# Nanobody designs against a DUF2299 domain-containing protein from Aeropyrum

Target sequence: MDEPLDLKNKILAWLADEFNVSVKSLPKNAPLDWAIKAETQAPVKVALVIQKPRGRDVVAVTIGIALSQKHREALSKLGPGAREEFAVSLVRDLIALCPHCRVIAQPNPRDLQTILISRELYSDSLTRQSLIDASVTLVNMFLVTVLKLNQLSQTVRAPRGVDEGYM

Starting nanobody, numbered sequentially along the chain: QVQLVESGGGLVQVGGSLRLSCVVSGSVANILTLGWYRQAPGKRREMVADIYILGQLAYAGSVKGRFTISRDNAKKTSYLQMNNVKPEDTGVYYCRLDFEDEYWGQGTQVTVSS

All structures and binding changes were computed by a prediction model, not measured in the laboratory.

## 1. I53M

Binder I53, in CDR2, lay against target L116. Its replacement with methionine was predicted to stabilize the complex, and this design became the current lead. M53 kept L116 and also reached target V49, T62 and I63, although binder Q56 lost its hydrogen bond to target Q51. The longer, flexible side chain probably fitted this largely nonpolar strand surface better.

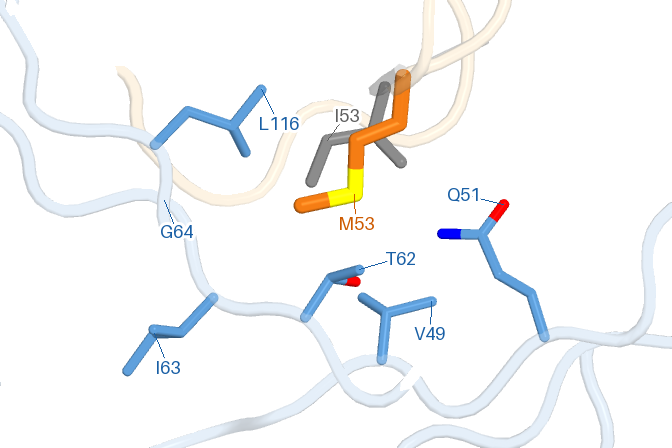
I53M near target V49, T62, I63 and L116, with the old side chain gray, the new one orange and target residues blue. Each close-up shows one of several predicted models, with close polar atoms joined by dashes; the text goes by what most predictions agree on, which may be fewer bonds.

## 2. S27H

Binder S27, in CDR1, grazed target A66 and L67. Histidine here scored about the same, so the current lead was kept. H27 rested against A66 while binder A29 lost contact with it, a trade that may have cancelled out.

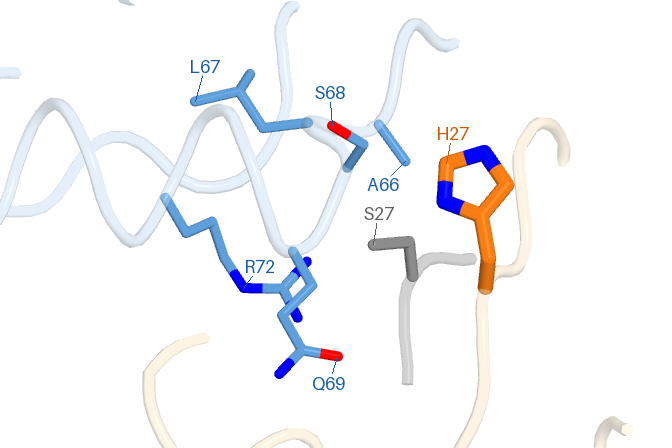
S27H near target A66, L67 and R72.

## 3. S27D, L54H, D98N

Binder S27 brushed target A66 and L67, L54 (CDR2) contacted target Q51 and T62, and D98 (CDR3) formed a salt bridge with target K24. The combined replacements were far inferior by the score. No reliable binding arrangement emerged. Neutralizing D98 was a plausible cause, but was not isolated.

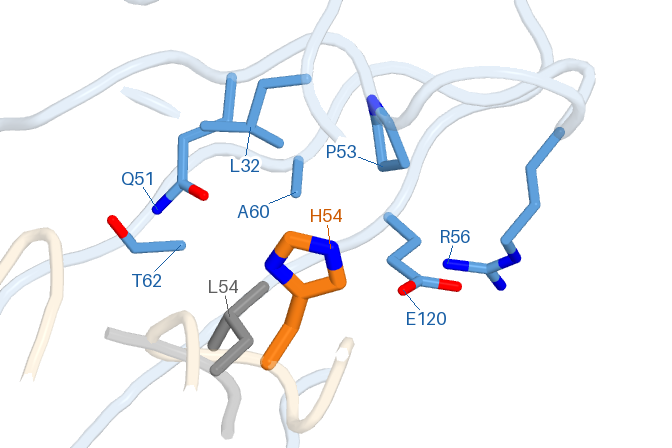
L54H near target Q51, A60 and T62.

## 4. Y52T, A58V, Y59H

In binder CDR2, Y52 lay against target A30, P31 and L32, A58 skimmed target N29 and P31, and the Y59 backbone hydrogen-bonded to N29. Replacing all three was predicted to destabilize the complex greatly, leaving its geometry uncertain. Threonine probably could not cover this target loop as an aromatic ring did, though the other replacements may have contributed.

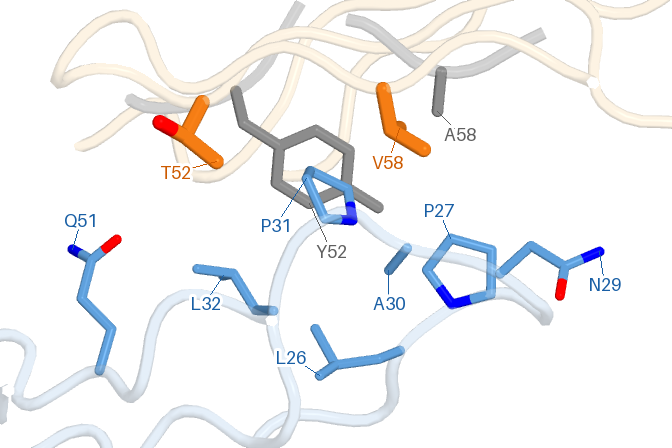
Y52T and A58V near target N29, A30, P31 and L32.

## 5. L32V, Y52F, E100I

Binder L32 (CDR1) touched target K24 and A35, Y52 covered target A30 to L32, and E100 (CDR3) sat near the like-charged target E39. This design ranked far below the current lead by the score and could not be placed reliably. Shortening binder L32 or removing the Y52 hydroxyl may have outweighed any relief of charge repulsion.

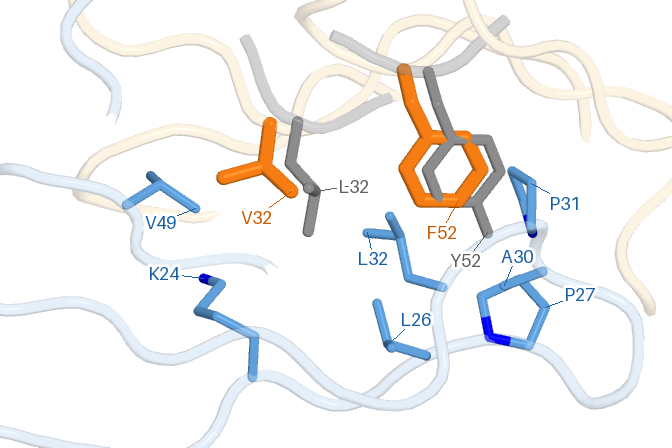
Y52F and L32V near target K24, A30, P31 and L32.

## 6. M53A

Binder M53 contacted target V49, T62, I63 and L116. Alanine was predicted to be strongly destabilizing, and the model settled on no clear complex. A methyl group was presumably too short to span these strand residues.

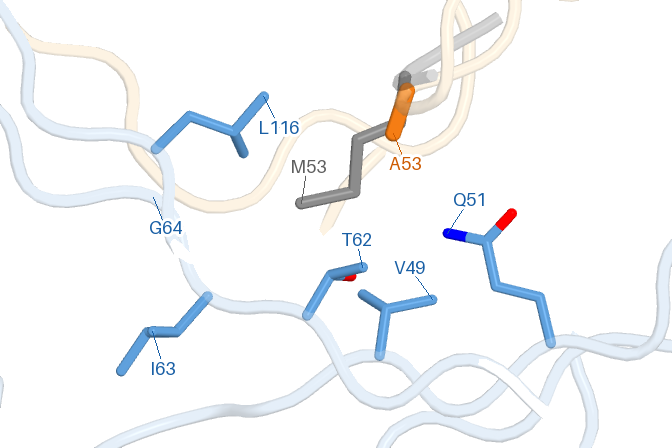
M53A near target V49, T62, I63 and L116.

## 7. M53F

The same methionine, reaching from target V49 to L116, was replaced with phenylalanine. By the score, the design was far inferior. F53 retained target T62, I63 and L116 and gained G64, but lost V49. Together with isoleucine and alanine, this suggested that the site needed reach and flexibility as well as hydrophobicity.

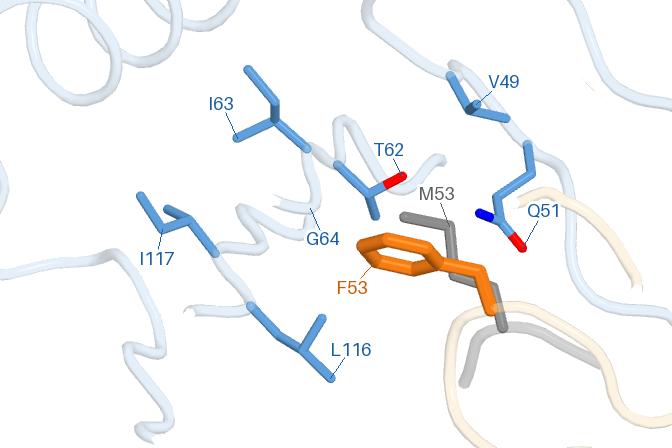
M53F near target V49, T62, I63, G64 and L116.

## 8. D50V

Binder D50, in CDR2, made only glancing contact with target P27. Valine was predicted to destabilize the complex severely and gave no dependable placement. So light a contact did not explain the result; the aspartate may have supported the binder's own structure.

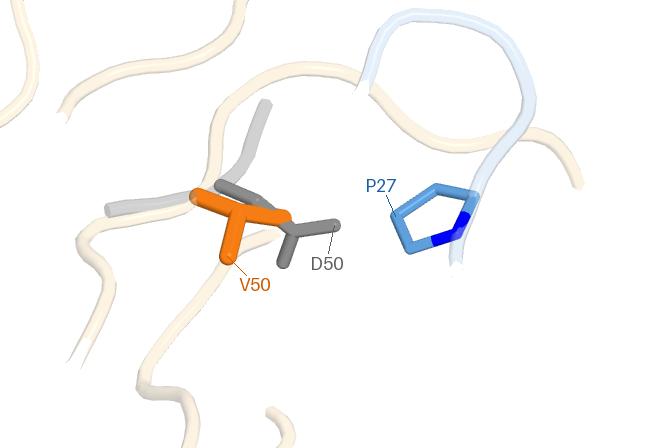
D50V near target P27.

## 9. N30I

Binder N30, in CDR1, hydrogen-bonded to the backbone of target A47 and G64. Isoleucine was inferior by the score. I30 made only packing contacts with those residues, and binder A29 lost target A66. A hydrocarbon side chain cannot satisfy backbone polar groups as an amide can, which likely explained the decline.

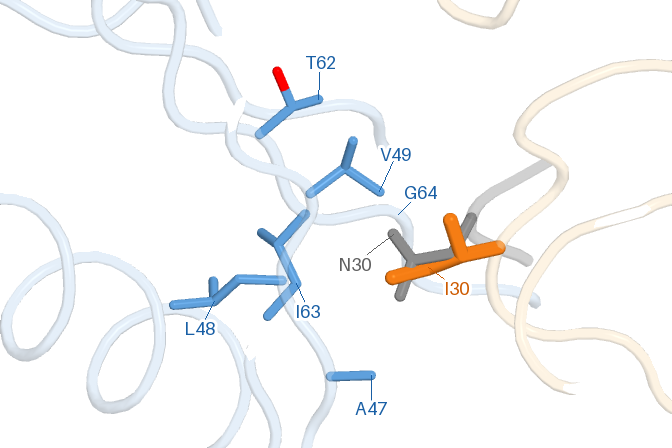
N30I near target A47, V49 and G64.

## 10. V28A, L34I, D101K

Binder V28 (CDR1) grazed target A66, while L34 (CDR1) and D101 (CDR3) had no persistent target contact. Together, the replacements were predicted to stabilize the complex, and all three entered the current lead. A28 still only brushed A66, and I34 and K101 made no steady contact. The gain may have come indirectly, through loop shape or charge, and could not be assigned to one replacement.

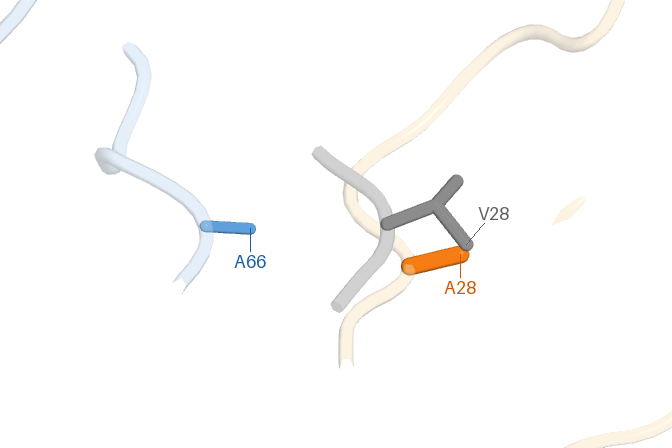
V28A near target A66.

## 11. L32K, D98G, F99L

All three binder residues met target K24: L32 by packing (also against target A35), D98 by a salt bridge and F99 (CDR3) by a backbone hydrogen bond. The design was far inferior by the score, with no trustworthy docking geometry. Adding a positive charge near K24 while removing its acidic partner was probably unfavorable, although the effects were not separated.

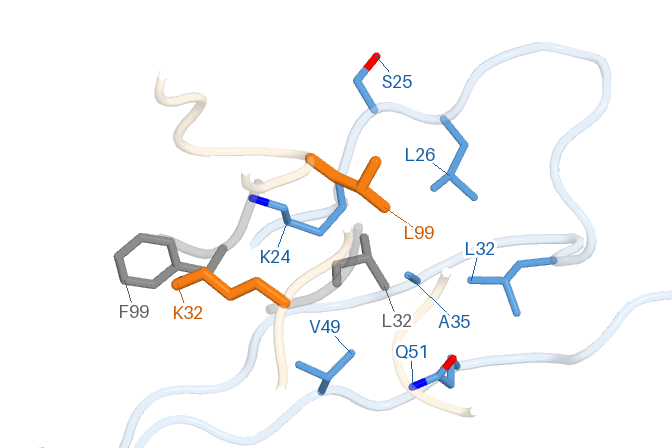
F99L and L32K laid onto the earlier design's pose, near target K24, A35 and V49.

## 12. N30I

This replacement was repeated in the current lead, where binder N30 bonded to the backbone of target A47 and G64 and also touched target V49. A large destabilization was predicted. I30 had no steady target contact, again suggesting that the amide helped anchor CDR1.

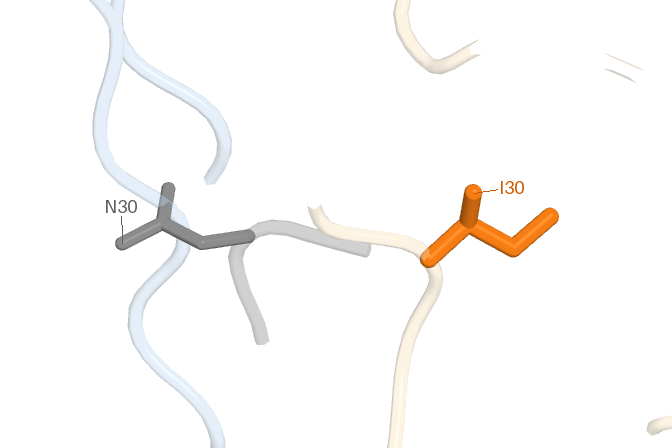
N30I with the old binder laid onto the new pose and no target residue close enough to draw.

## 13. D98F

Binder D98, the salt-bridge partner of target K24, was replaced alone with phenylalanine. The score placed this design far below the current lead, and its binding mode was unresolved. Loss of the charge pair, the added bulk or both were likely responsible.

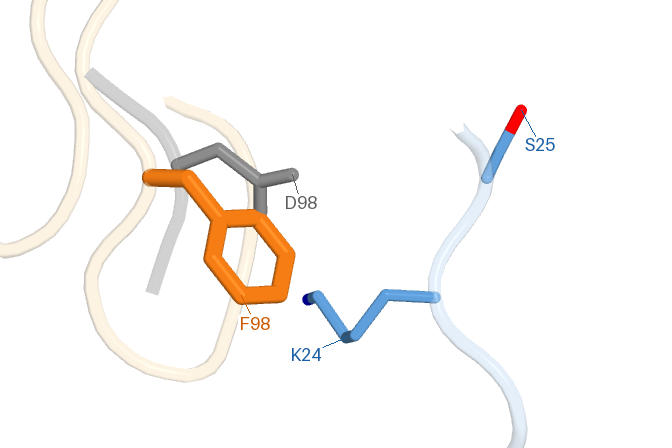
D98F laid onto the earlier design's pose, near target K24 and S25.

## 14. S27V

Binder S27, lightly touching target A66 and L67, was replaced with valine. The complex was predicted to be much less stable, and no convincing arrangement was found. The contacts did not explain this. Since the larger histidine had been tolerated earlier, branching or lost polarity seemed likelier causes than size.

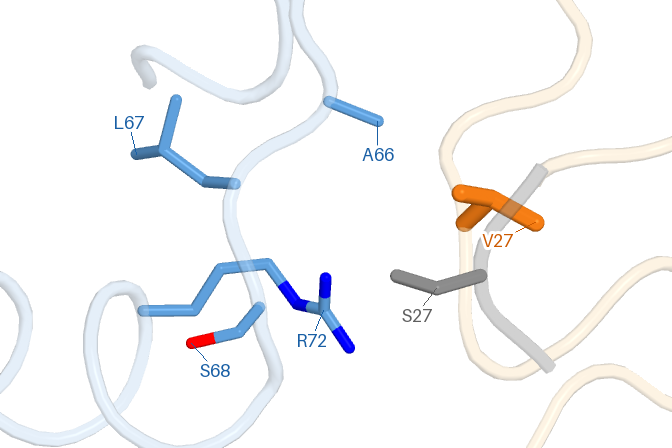
S27V near target A66, L67 and R72.

## 15. F99S

Binder F99 hydrogen-bonded to target K24 through its backbone; its ring no longer showed the starting design's contacts with target K37 and A47 to V49. Serine was superior by the score and joined the current lead. S99 kept the backbone bond, while binder L32 lost target A35 and binder M53 lost target V49. No new contact explained the gain, but shedding an unengaged hydrophobic ring may have helped.

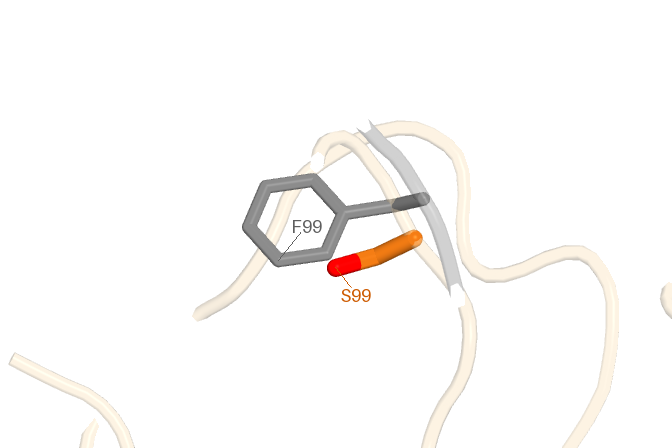
F99S, with no target residue close enough to draw.

## 16. A28L, Y52F, D98Q

Binder A28 skimmed target A66, Y52 lay over target A30 to L32, and D98 paired with target K24. These replacements were predicted to destabilize the complex heavily, and the binder's position became uncertain. Glutamine could not preserve the salt bridge, though crowding at position 28 or loss of the tyrosine hydroxyl may also have mattered.

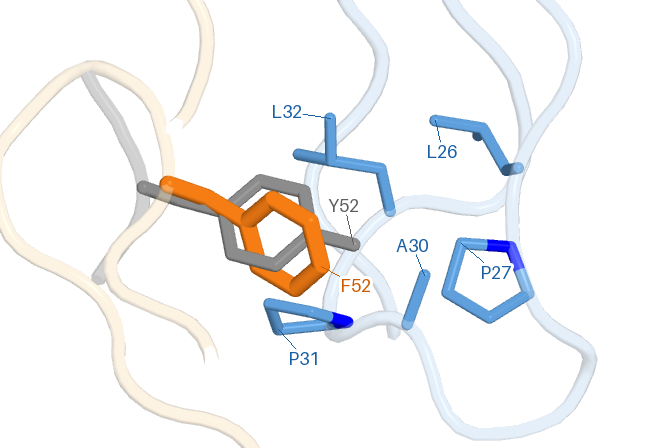
Y52F laid onto the earlier design's pose, near target A30, P31 and L32.

## 17. L54R, A58P, D98E

Binder L54 contacted target Q51 and T62, A58 brushed target N29 and P31, and D98 was bridged to target K24. The result was far inferior by the score, without a well-defined complex. Glutamate kept the charge, so its extra length, the bulky arginine or proline's backbone constraint could each have been responsible.

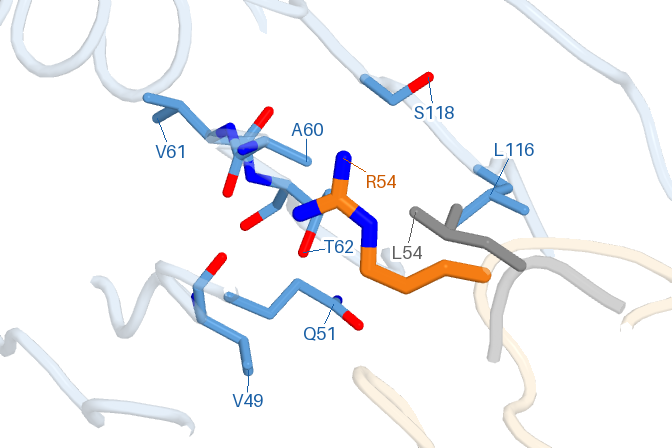
L54R laid onto the earlier design's pose, near target Q51, T62 and L116.

## 18. S27M

In the current lead, binder S27 now hydrogen-bonded to the backbone of target L67 and to the helix residue R72. Methionine was predicted to destabilize the complex. M27 lay against target A66, R72 and Q113, but this packing apparently did not compensate for the lost hydrogen bonds.

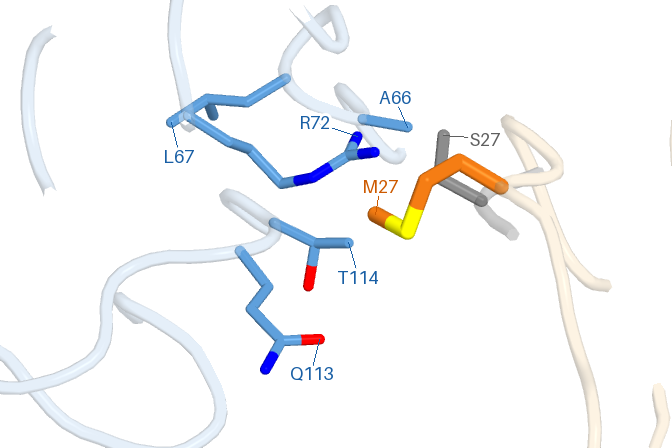
S27M near target A66, L67, R72 and Q113.

## Final design and target preferences

Design 15 was the best overall, carrying V28A, L34I, I53M, F99S and D101K. It was far superior to the start by the score, and its interface was predicted with confidence.

Final sequence: QVQLVESGGGLVQVGGSLRLSCVVSGSAANILTIGWYRQAPGKRREMVADIYMLGQLAYAGSVKGRFTISRDNAKKTSYLQMNNVKPEDTGVYYCRLDSEKEYWGQGTQVTVSS

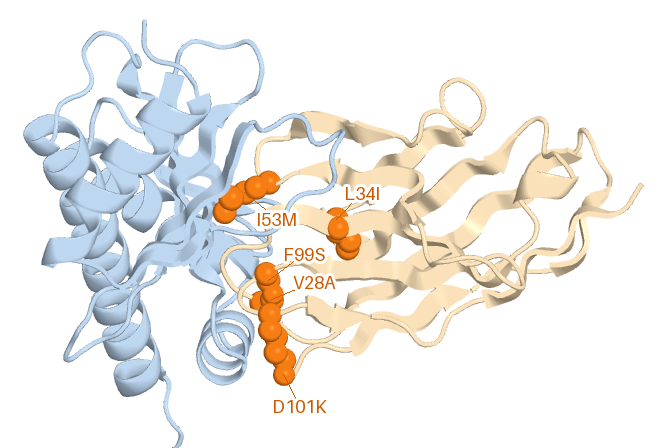
The final complex, with the target pale blue, the binder pale orange and side chains that differ from the start as orange spheres.

The predictions favored a long, flexible, nonpolar side chain at binder position 53, with methionine lying on target T62, I63 and L116. In CDR1 they favored hydrogen-bonding side chains: N30 against the backbone of target A47 and G64, and S27 beside target L67 and R72, where histidine was tolerated in an earlier design. At target K24 they favored aspartate at binder position 98, while position 99 bonded through its backbone and did better as serine than as phenylalanine.

Binder L32 against target K24, Y52 over target A30 to L32, and L54 against target Q51 and T62 also carried the modelled interface. They were replaced only in combinations, all unfavorable, so their individual requirements remained uncertain.

The predictions argued against alanine or phenylalanine at binder position 53, nonpolar replacements of S27, N30 or D50, and every combination or single replacement tried that altered D98.